Student: The target is a YraN family protein from Acetobacter, possibly a single domain of it.

Target sequence: MQRTSHLASRSERGRIAWQSGVNAESVAEQALLSHGWTILLRRARTPAGEIDLVALKDGRLSFIEVKKRQTHTLAVQSISERQRIRIMNGAELLLASHPQWDYDSVAFDVIVVDASNTARRIRDVFWQS

Starting nanobody, numbered sequentially like the target: QVQLVESGGGLVQAGGSLRLSCAASRRLSSLPVSAWFRQAPGKEREFVAKISNITGSTTYGDSVKGRFTISRDKGKNTVYLQMDSLKPEDTAVYYCAAAKRPNYGESESDYDYWGQGTQVTVSS

Modelled complex:
């Protein structure tokens, strides 16, 4: 694949990869933090399954699935109906158990980490037809 | 502040149908649960139905199960109550309610926002 010039800064990408044991979830988390998101939960377990990240910015509470794929386009195409149901059910349970979260809206996003460890957020994946 | 506005109430013959609408001033993604309650004169407010605006899961009160259907328009801020096979006992003021967080409750204290109500009258 071509060199990806839209990667996180070279120093950021290098630092993330260097921190050994770094996986796609850690890359996604650092990308969110660098763009002003607050991480509320990581690998949140629920009876309906695990949610990779829960993050908040400007009143938008996002339930996030992290995918590692060769390209960002392929990751969007790989979201199954079973996975959508799991994430939506898990989000409902987490919202019920965290009354302290102060938000204006709920979103469902995918963060794709490509082969170069560059993260891209795909917004509102469950509301598209 | 969230405003909820009911419409669609009226007079209908027993056995008839009516559809209520509840327009919210905010997107339903900010209101994870919507519900309908009703109150007949001299009685306490009674749970009718609720819907998760996240999952679409529904719950009904025993007295309306099988006759009423709650639904929502995806991507819109409107919740509906389709009422079929209406009985005189269904005569009441119907209230739309919503909560900022999901809940399992069927009590009016579980809901944060309320509409003004719409009258439904079912004649014999």
């Amino acid at each position: 694949m071509q060199r990806t010039s839209h990667l996180a800064s070279r120093s950021e990408r290098g630092r993330i990869a260097w921190q050994s044991g770094v996986n796609a979830e850690s890359v996604a988390e650092q990308a969110l933090l660098s763009h002003g998101w607050t991480i509320l939960l990581r690998r949140a377990r629920t009876p309906a399954g695990e949610i990779d990240l829960v993050a908040l910015k400007d009143g938008r509470l996002s339930f996030i699935e992290v995918k590692k794929r060769q390209t960002h386009t392929l990751a969007v195409q790989s979201i199954s109906e079973r996975q959508r149901i799991r994430i939506m059910n898990g989000a409902e349970l987490l919202l019920a158990s965290h009354p302290q979260w102060d938000y204006d809206s709920v979103a469902f996003d995918v963060i794709v980490v490509d082969a170069s460890n560059t993260a891209r957020r795909i917004r509102d994946v469950f509301w598209q037809s | 502040q969230v405003q909820l506005v009911e419409s669609g109430g009226g007079l209908v013959q027993a056995g008839g149908s009516l559809r209520l609408s509840c327009a919210a001033s905010r997107r339903l993604s900010s209101l994870p649960v919507s519900a309908w309650f009703r109150q007949a004169p001299g009685k306490e407010r009674e749970f009718v139905a609720k819907i998760s605006n996240i999952t679409g899961s529904t719950t009904y009160g025993d007295s309306v199960k099988g006759r009423f259907t709650i639904s929502r328009d995806k991507g819109k801020n409107t919740v509906y109550l389709q009422m079929d096979s209406l009985k005189p006992e269904d005569t009441a003021v119907y209230y739309c309610a919503a909560a900022k967080r999901p809940n399992y409750g069927e009590s009016e204290s579980d809901y944060d926002y309320w509409g003004q109500g719409t009258q439904v009258t079912v004649s014999s």

Tutor: All structures and binding outcomes here are computed, not measured, with a model's interface score deciding each comparison.

Student: What happens when the binder takes S30T in CDR1 and S52F in CDR2?

Tutor: S30 grazes target D104 and S105, while S52 hydrogen-bonds to target E92. The mutant is inferior by the score, so the starting design remains the incumbent. No reliable binding arrangement emerges. Phenylalanine cannot make serine's hydrogen bond, a plausible cause, though either substitution could be responsible.

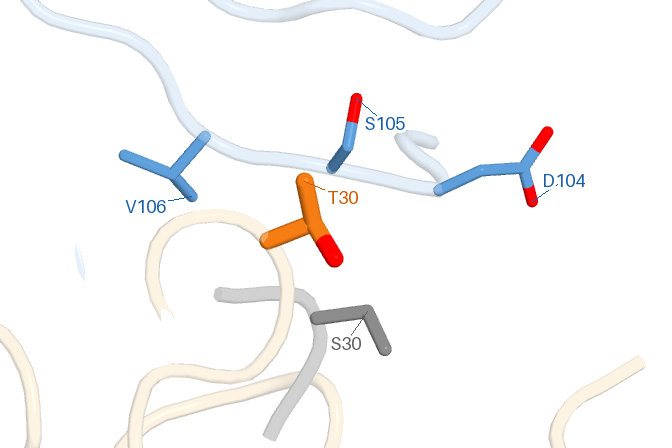
S30T near target D104, S105 and V106, with the old side chain gray, the new one orange and target residues blue. The close-ups each come from a single predicted structure, whose polar contacts are dashed; the text goes by what most predictions agree on, which may be fewer bonds.

Student: What about S29N in CDR1?

Tutor: S29 pairs backbone to backbone with V106, on a target strand. Predicted affinity is essentially unchanged, and serine stays. Asparagine keeps the pairing, adds a hydrogen bond to the V106 backbone and meets target W127, but extra contacts need not bring a gain.

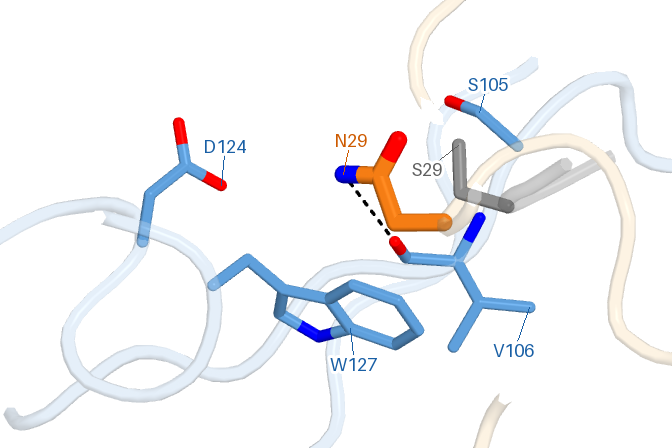
S29N beside target S105, V106, D124 and W127.

Student: And L28F, next door?

Tutor: L28 has no lasting contact with the target. This mutant outperforms in silico by a wide margin and becomes the incumbent. F28 rests against target W127, and binder S30 gains a hydrogen bond to the target's D104 backbone. Meanwhile, binder I54 loses touch with target E92, and binder K100's backbone gives up its bond to target Y103. The broad aromatic ring probably suits tryptophan's flat face and may help seat CDR1.

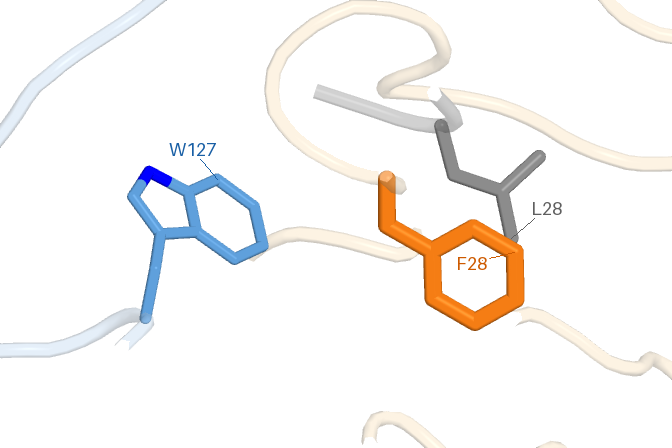
L28F with target W127.

Student: With F28 in place, how does S52N fare?

Tutor: The serine donates a hydrogen bond to E92 on the target's helix. Predicted affinity falls sharply, and the model cannot place the binder with confidence. Asparagine can also donate hydrogen bonds, so the short reach and geometry of serine's hydroxyl seem to matter beyond polarity.

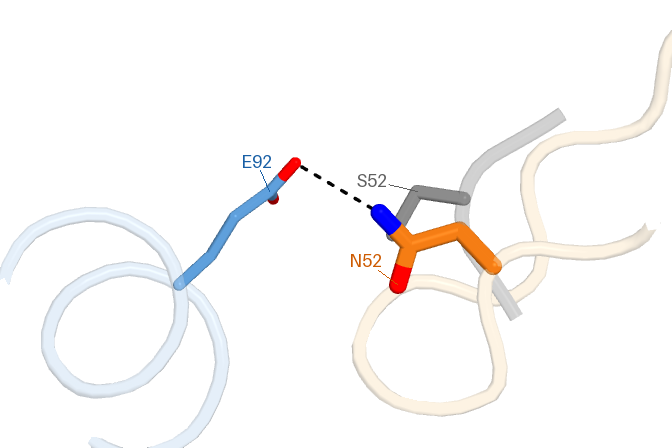
S52N with target E92.

Student: Suppose we combine S29K with N53I in CDR2?

Tutor: In the incumbent, S29 pairs with target V106 and leans on target W127, which N53 only brushes. The result is a large predicted loss, without a dependable complex. A long, charged lysine may fit the strand edge poorly, or isoleucine may distort CDR2; the pair cannot tell us which.

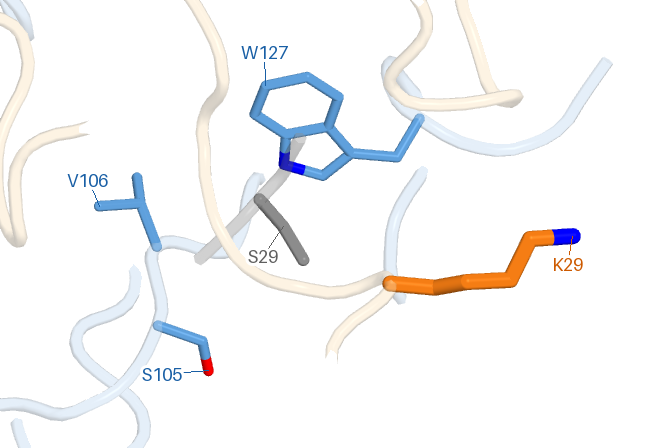
S29K overlaid on the incumbent's pose, near target S105, V106 and W127.

Student: What of T55F in CDR2 with P102A in CDR3?

Tutor: T55 lies against the target's helical M88, N89 and E92, and P102 against target L95. The mutant is far inferior by the score, and its placement is uncertain. Phenylalanine could crowd the helix, while alanine gives up proline's rigidity and some nonpolar surface. Either might be enough.

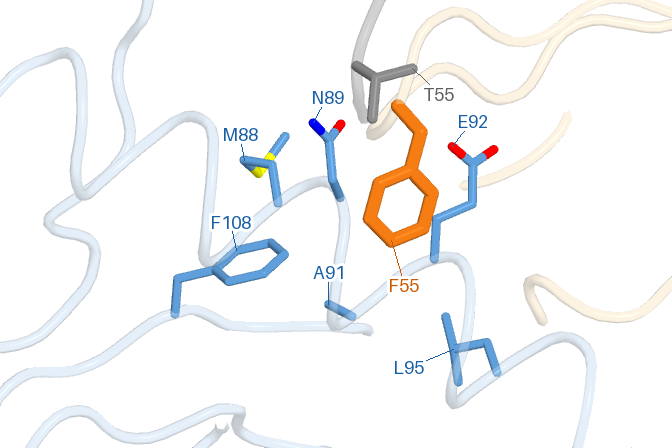
T55F among target M88, N89, A91, E92, L95 and F108.

Student: How about S30N alone?

Tutor: S30 now hydrogen-bonds to the backbone of target D104. The substitution underperforms badly in silico, leaving no trustworthy docking. As at binder position 52, an amide probably cannot reproduce the close approach of a small hydroxyl.

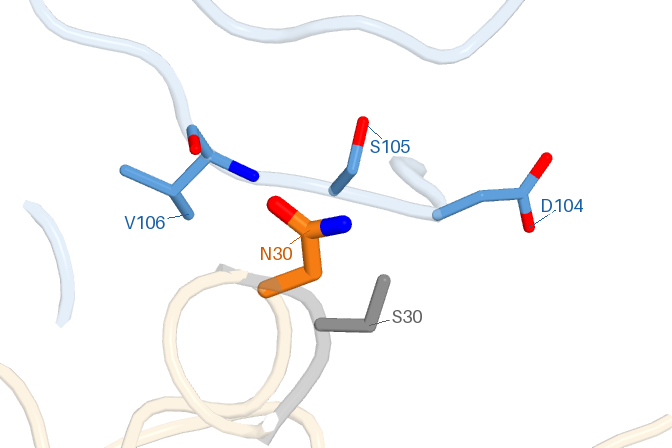
S30N alongside target D104, S105 and V106.

Student: And S29H together with R101Y in CDR3?

Tutor: S29 holds target V106 and W127. Binder R101 bonds to the backbone of target W101 and lies along target Y103. Predicted affinity falls steeply, and no clear binding mode remains. Tyrosine lacks the flexible, positively charged reach that suits backbone carbonyls, but histidine at the strand edge could equally be at fault.

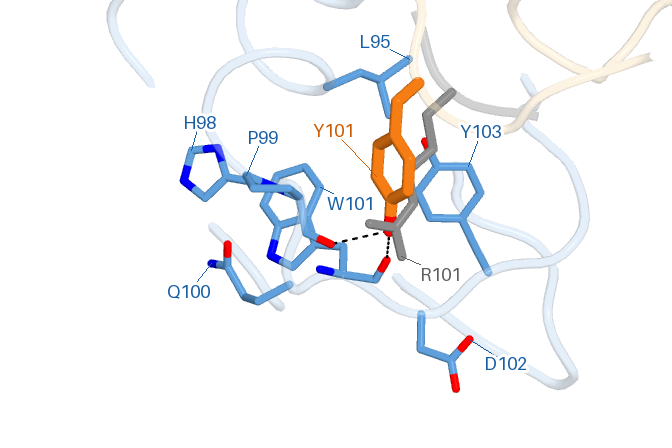
R101Y by target L95 and the stretch from H98 to Y103.

Student: What does F28N do when paired with N53I?

Tutor: F28 sits against target W127, and N53 skims the same residue. This is a heavy predicted loss, with no well-defined complex. Removing the ring plausibly undoes the benefit of L28F. However, N53I appeared in another losing pair and may contribute.

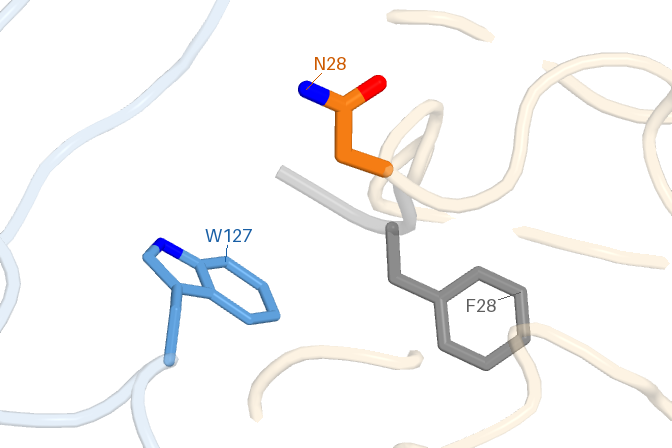
F28N superimposed on the incumbent's pose, with target W127.

Student: What about I54V in CDR2?

Tutor: I54 nestles against target M88. By the score, valine is much inferior, and the binder's position becomes unreliable. Only one carbon is removed, so isoleucine's full length may be needed to reach this nonpolar patch. The contacts alone do not explain so large an effect.

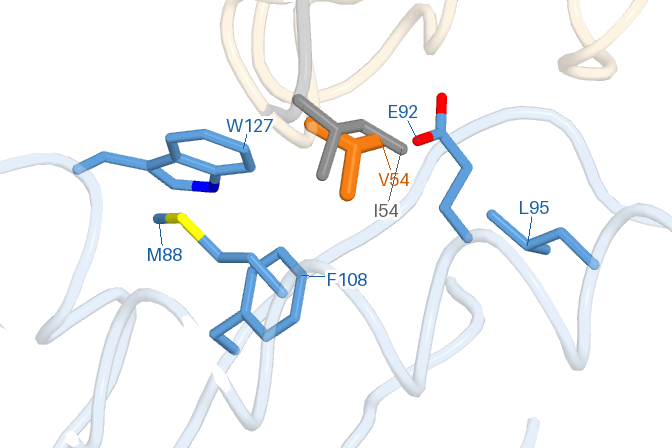
I54V amid target M88, E92, L95, F108 and W127.

Student: Take S29G with Y104E in CDR3.

Tutor: S29 engages target V106 and W127, while binder Y104 lightly meets target E92, L93 and A96. The mutant strongly underperforms in silico. The binder shifts, and neither new residue keeps a stable contact. Binder S30 takes over the V106 pairing, I54 regains target E92, and K100 regains its backbone bond to target Y103. Gone are the contacts of binder F28, S30 and T55 with target W127, D104 and N89, respectively. Glycine may loosen CDR1, or the new glutamate may be repelled by target E92.

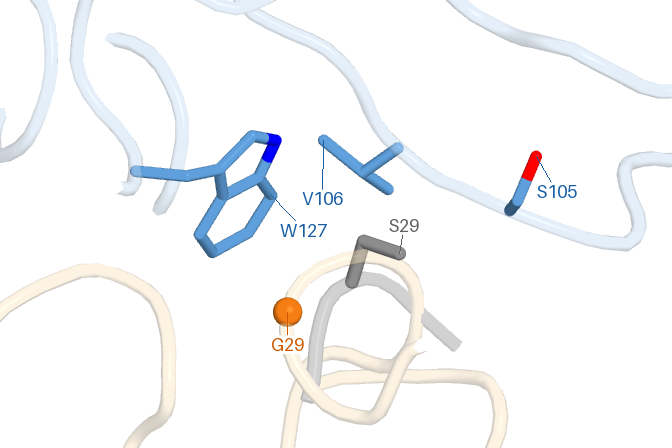
S29G next to target S105, V106 and W127.

Student: How do R101K and Y104F do together?

Tutor: Binder R101 contacts target W101 and Y103, and binder Y104 sits at the fringe of the target helix. The score is about level, so the incumbent stays. Lysine bonds to the target's P99 and W101 backbones and still lies along Y103. Phenylalanine rests on target A96, while binder T55 loses target M88. Keeping the charge and the ring apparently preserves what matters.

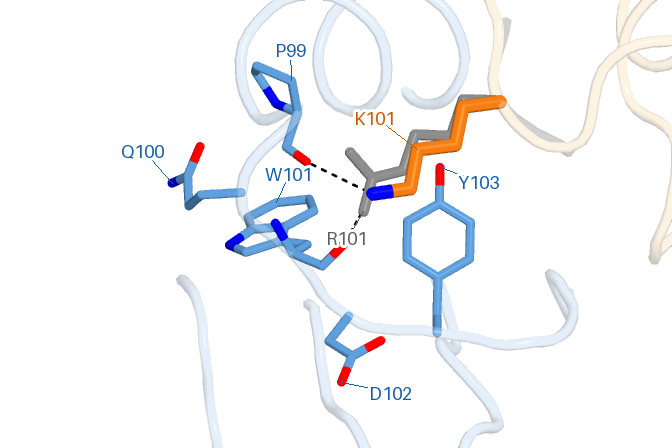
R101K with the target loop from P99 to Y103.

Student: What about S29Q plus S52G?

Tutor: S29 meets target V106 and W127, and S52 bonds to target E92. A large predicted loss follows, with no credible arrangement of the two proteins. Glycine removes the hydroxyl, which fits the earlier sensitivity at position 52, although glutamine's share is unknown.

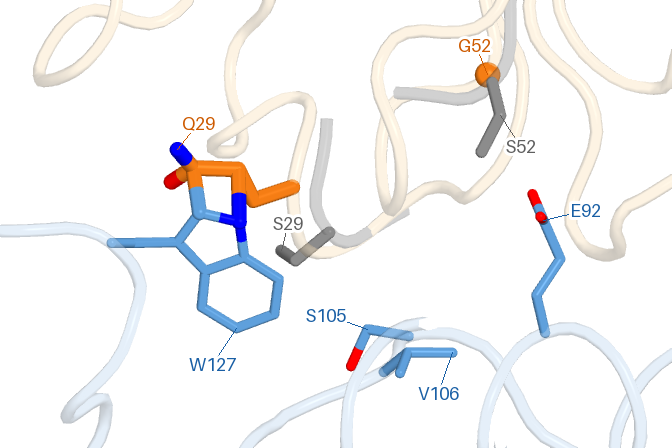
S29Q and S52G with target E92, S105, V106 and W127.

Student: And P32L in CDR1 with Y111F in CDR3?

Tutor: Neither original residue touches the target consistently. Predicted affinity rises clearly, and this mutant becomes the incumbent, carrying both substitutions along with F28. L32 presses against target V106, binder I54 recovers target E92, and F111 still has no persistent contact. Leucine covering a nonpolar valine is an attractive explanation, but neither substitution is tested alone, and F111 could act indirectly.

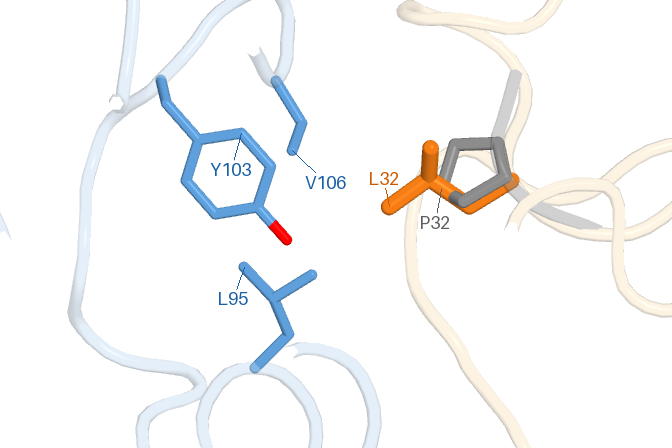
P32L facing target L95, Y103 and V106.

Student: On that background, what do R101K and Y104W give?

Tutor: Binder R101 now bonds to the target's P99 and W101 backbones and flanks Y103, while binder Y104 rests on target A96. There is no appreciable predicted change, and neither substitution is kept. Both new residues retain those contacts. The bigger ring finds no new partner, perhaps because it sits at the interface's rim.

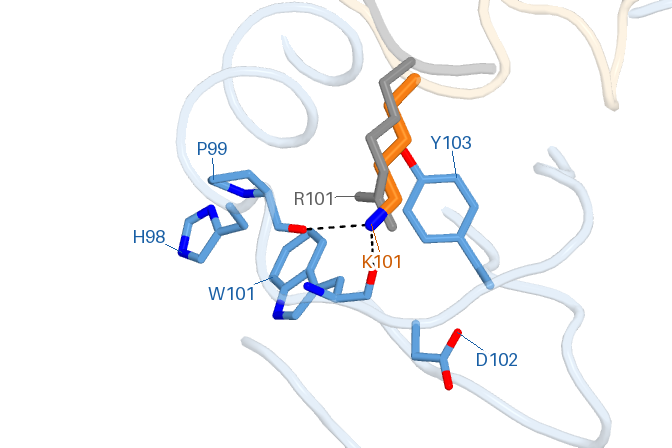
R101K near target H98, P99, W101, D102 and Y103.

Student: How about S30G with K100Y in CDR3?

Tutor: S30 bonds to the backbone of target D104, and binder K100 to that of target Y103. The mutant is markedly inferior by the score, and the model settles on no convincing complex. Glycine has no hydroxyl, and tyrosine replaces a flexible amine with a bulky ring, so both hydrogen bonds to this loop may be lost. Their separate effects are unresolved.

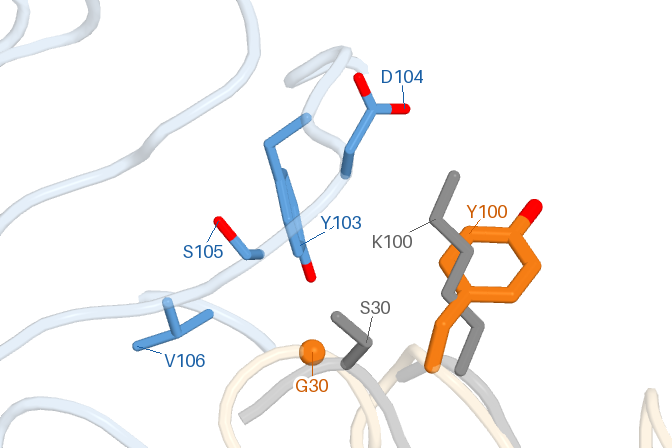
S30G and K100Y along target Y103, D104, S105 and V106.

Student: And R101K by itself?

Tutor: The arginine bonds to the target's P99 and W101 backbones and lies against Y103. Predicted affinity holds steady, so the incumbent keeps arginine. Lysine reproduces those contacts, and binder P102 additionally reaches target A96. Either long, positive side chain seems able to serve this loop.

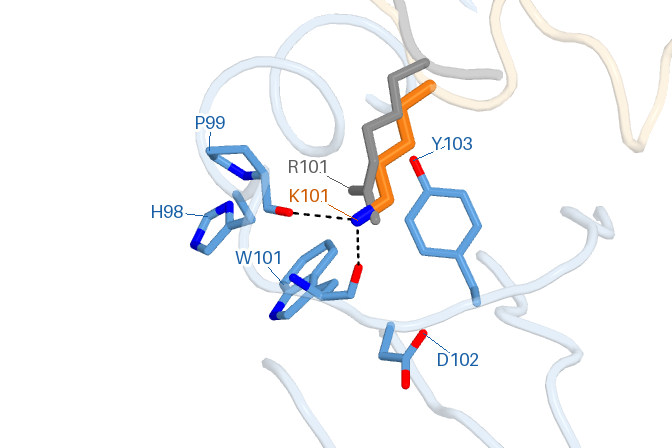
R101K beside target H98, P99, W101, D102 and Y103.

Student: Which design comes out best overall?

Tutor: The one carrying L28F, P32L and Y111F. It far outperforms the start in silico, and its interface is predicted with confidence.

Final sequence: QVQLVESGGGLVQAGGSLRLSCAASRRFSSLLVSAWFRQAPGKEREFVAKISNITGSTTYGDSVKGRFTISRDKGKNTVYLQMDSLKPEDTAVYYCAAAKRPNYGESESDFDYWGQGTQVTVSS

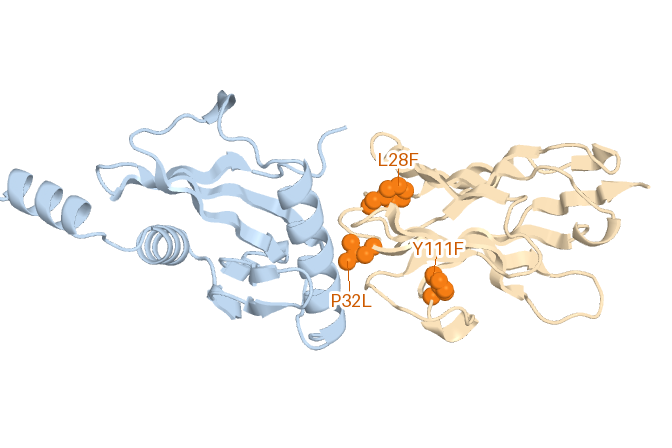
The whole final complex, with the target pale blue, the binder pale orange and side chains that differ from the start as orange spheres.

Student: So what does this target want from a binder?

Tutor: Along the target's D104 to V106 stretch, the predictions favor backbone pairing from binder position 29, where serine serves and asparagine was tolerated in the starting design. They also favor serine at 30 and probably leucine at 32 to cover V106. Phenylalanine at 28 gives the clearest single gain. It initially meets target W127, although in the final model that contact is no longer evident, and binder S29 and framework K74 lie against the tryptophan.

On the target helix, they favor binder S52 for the hydrogen bond to E92, and I54 for nonpolar contact with M88. Binder T55 rests against target N89 and E92, and P102 against L95, while binder position 104 accepts any of the aromatic rings tried near A96. For the target loop from P99 to Y103, they support keeping binder K100, with arginine or lysine at 101, to bond to the backbone.

The predictions argue most directly against asparagine at binder positions 30 and 52 and valine at 54. With less certainty, because these come only in pairs, they discourage new aromatic rings at 52, 55, 100 or 101, glycine at 29, 30 or 52, isoleucine at 53, and an acidic residue at 104, close to the target's E92.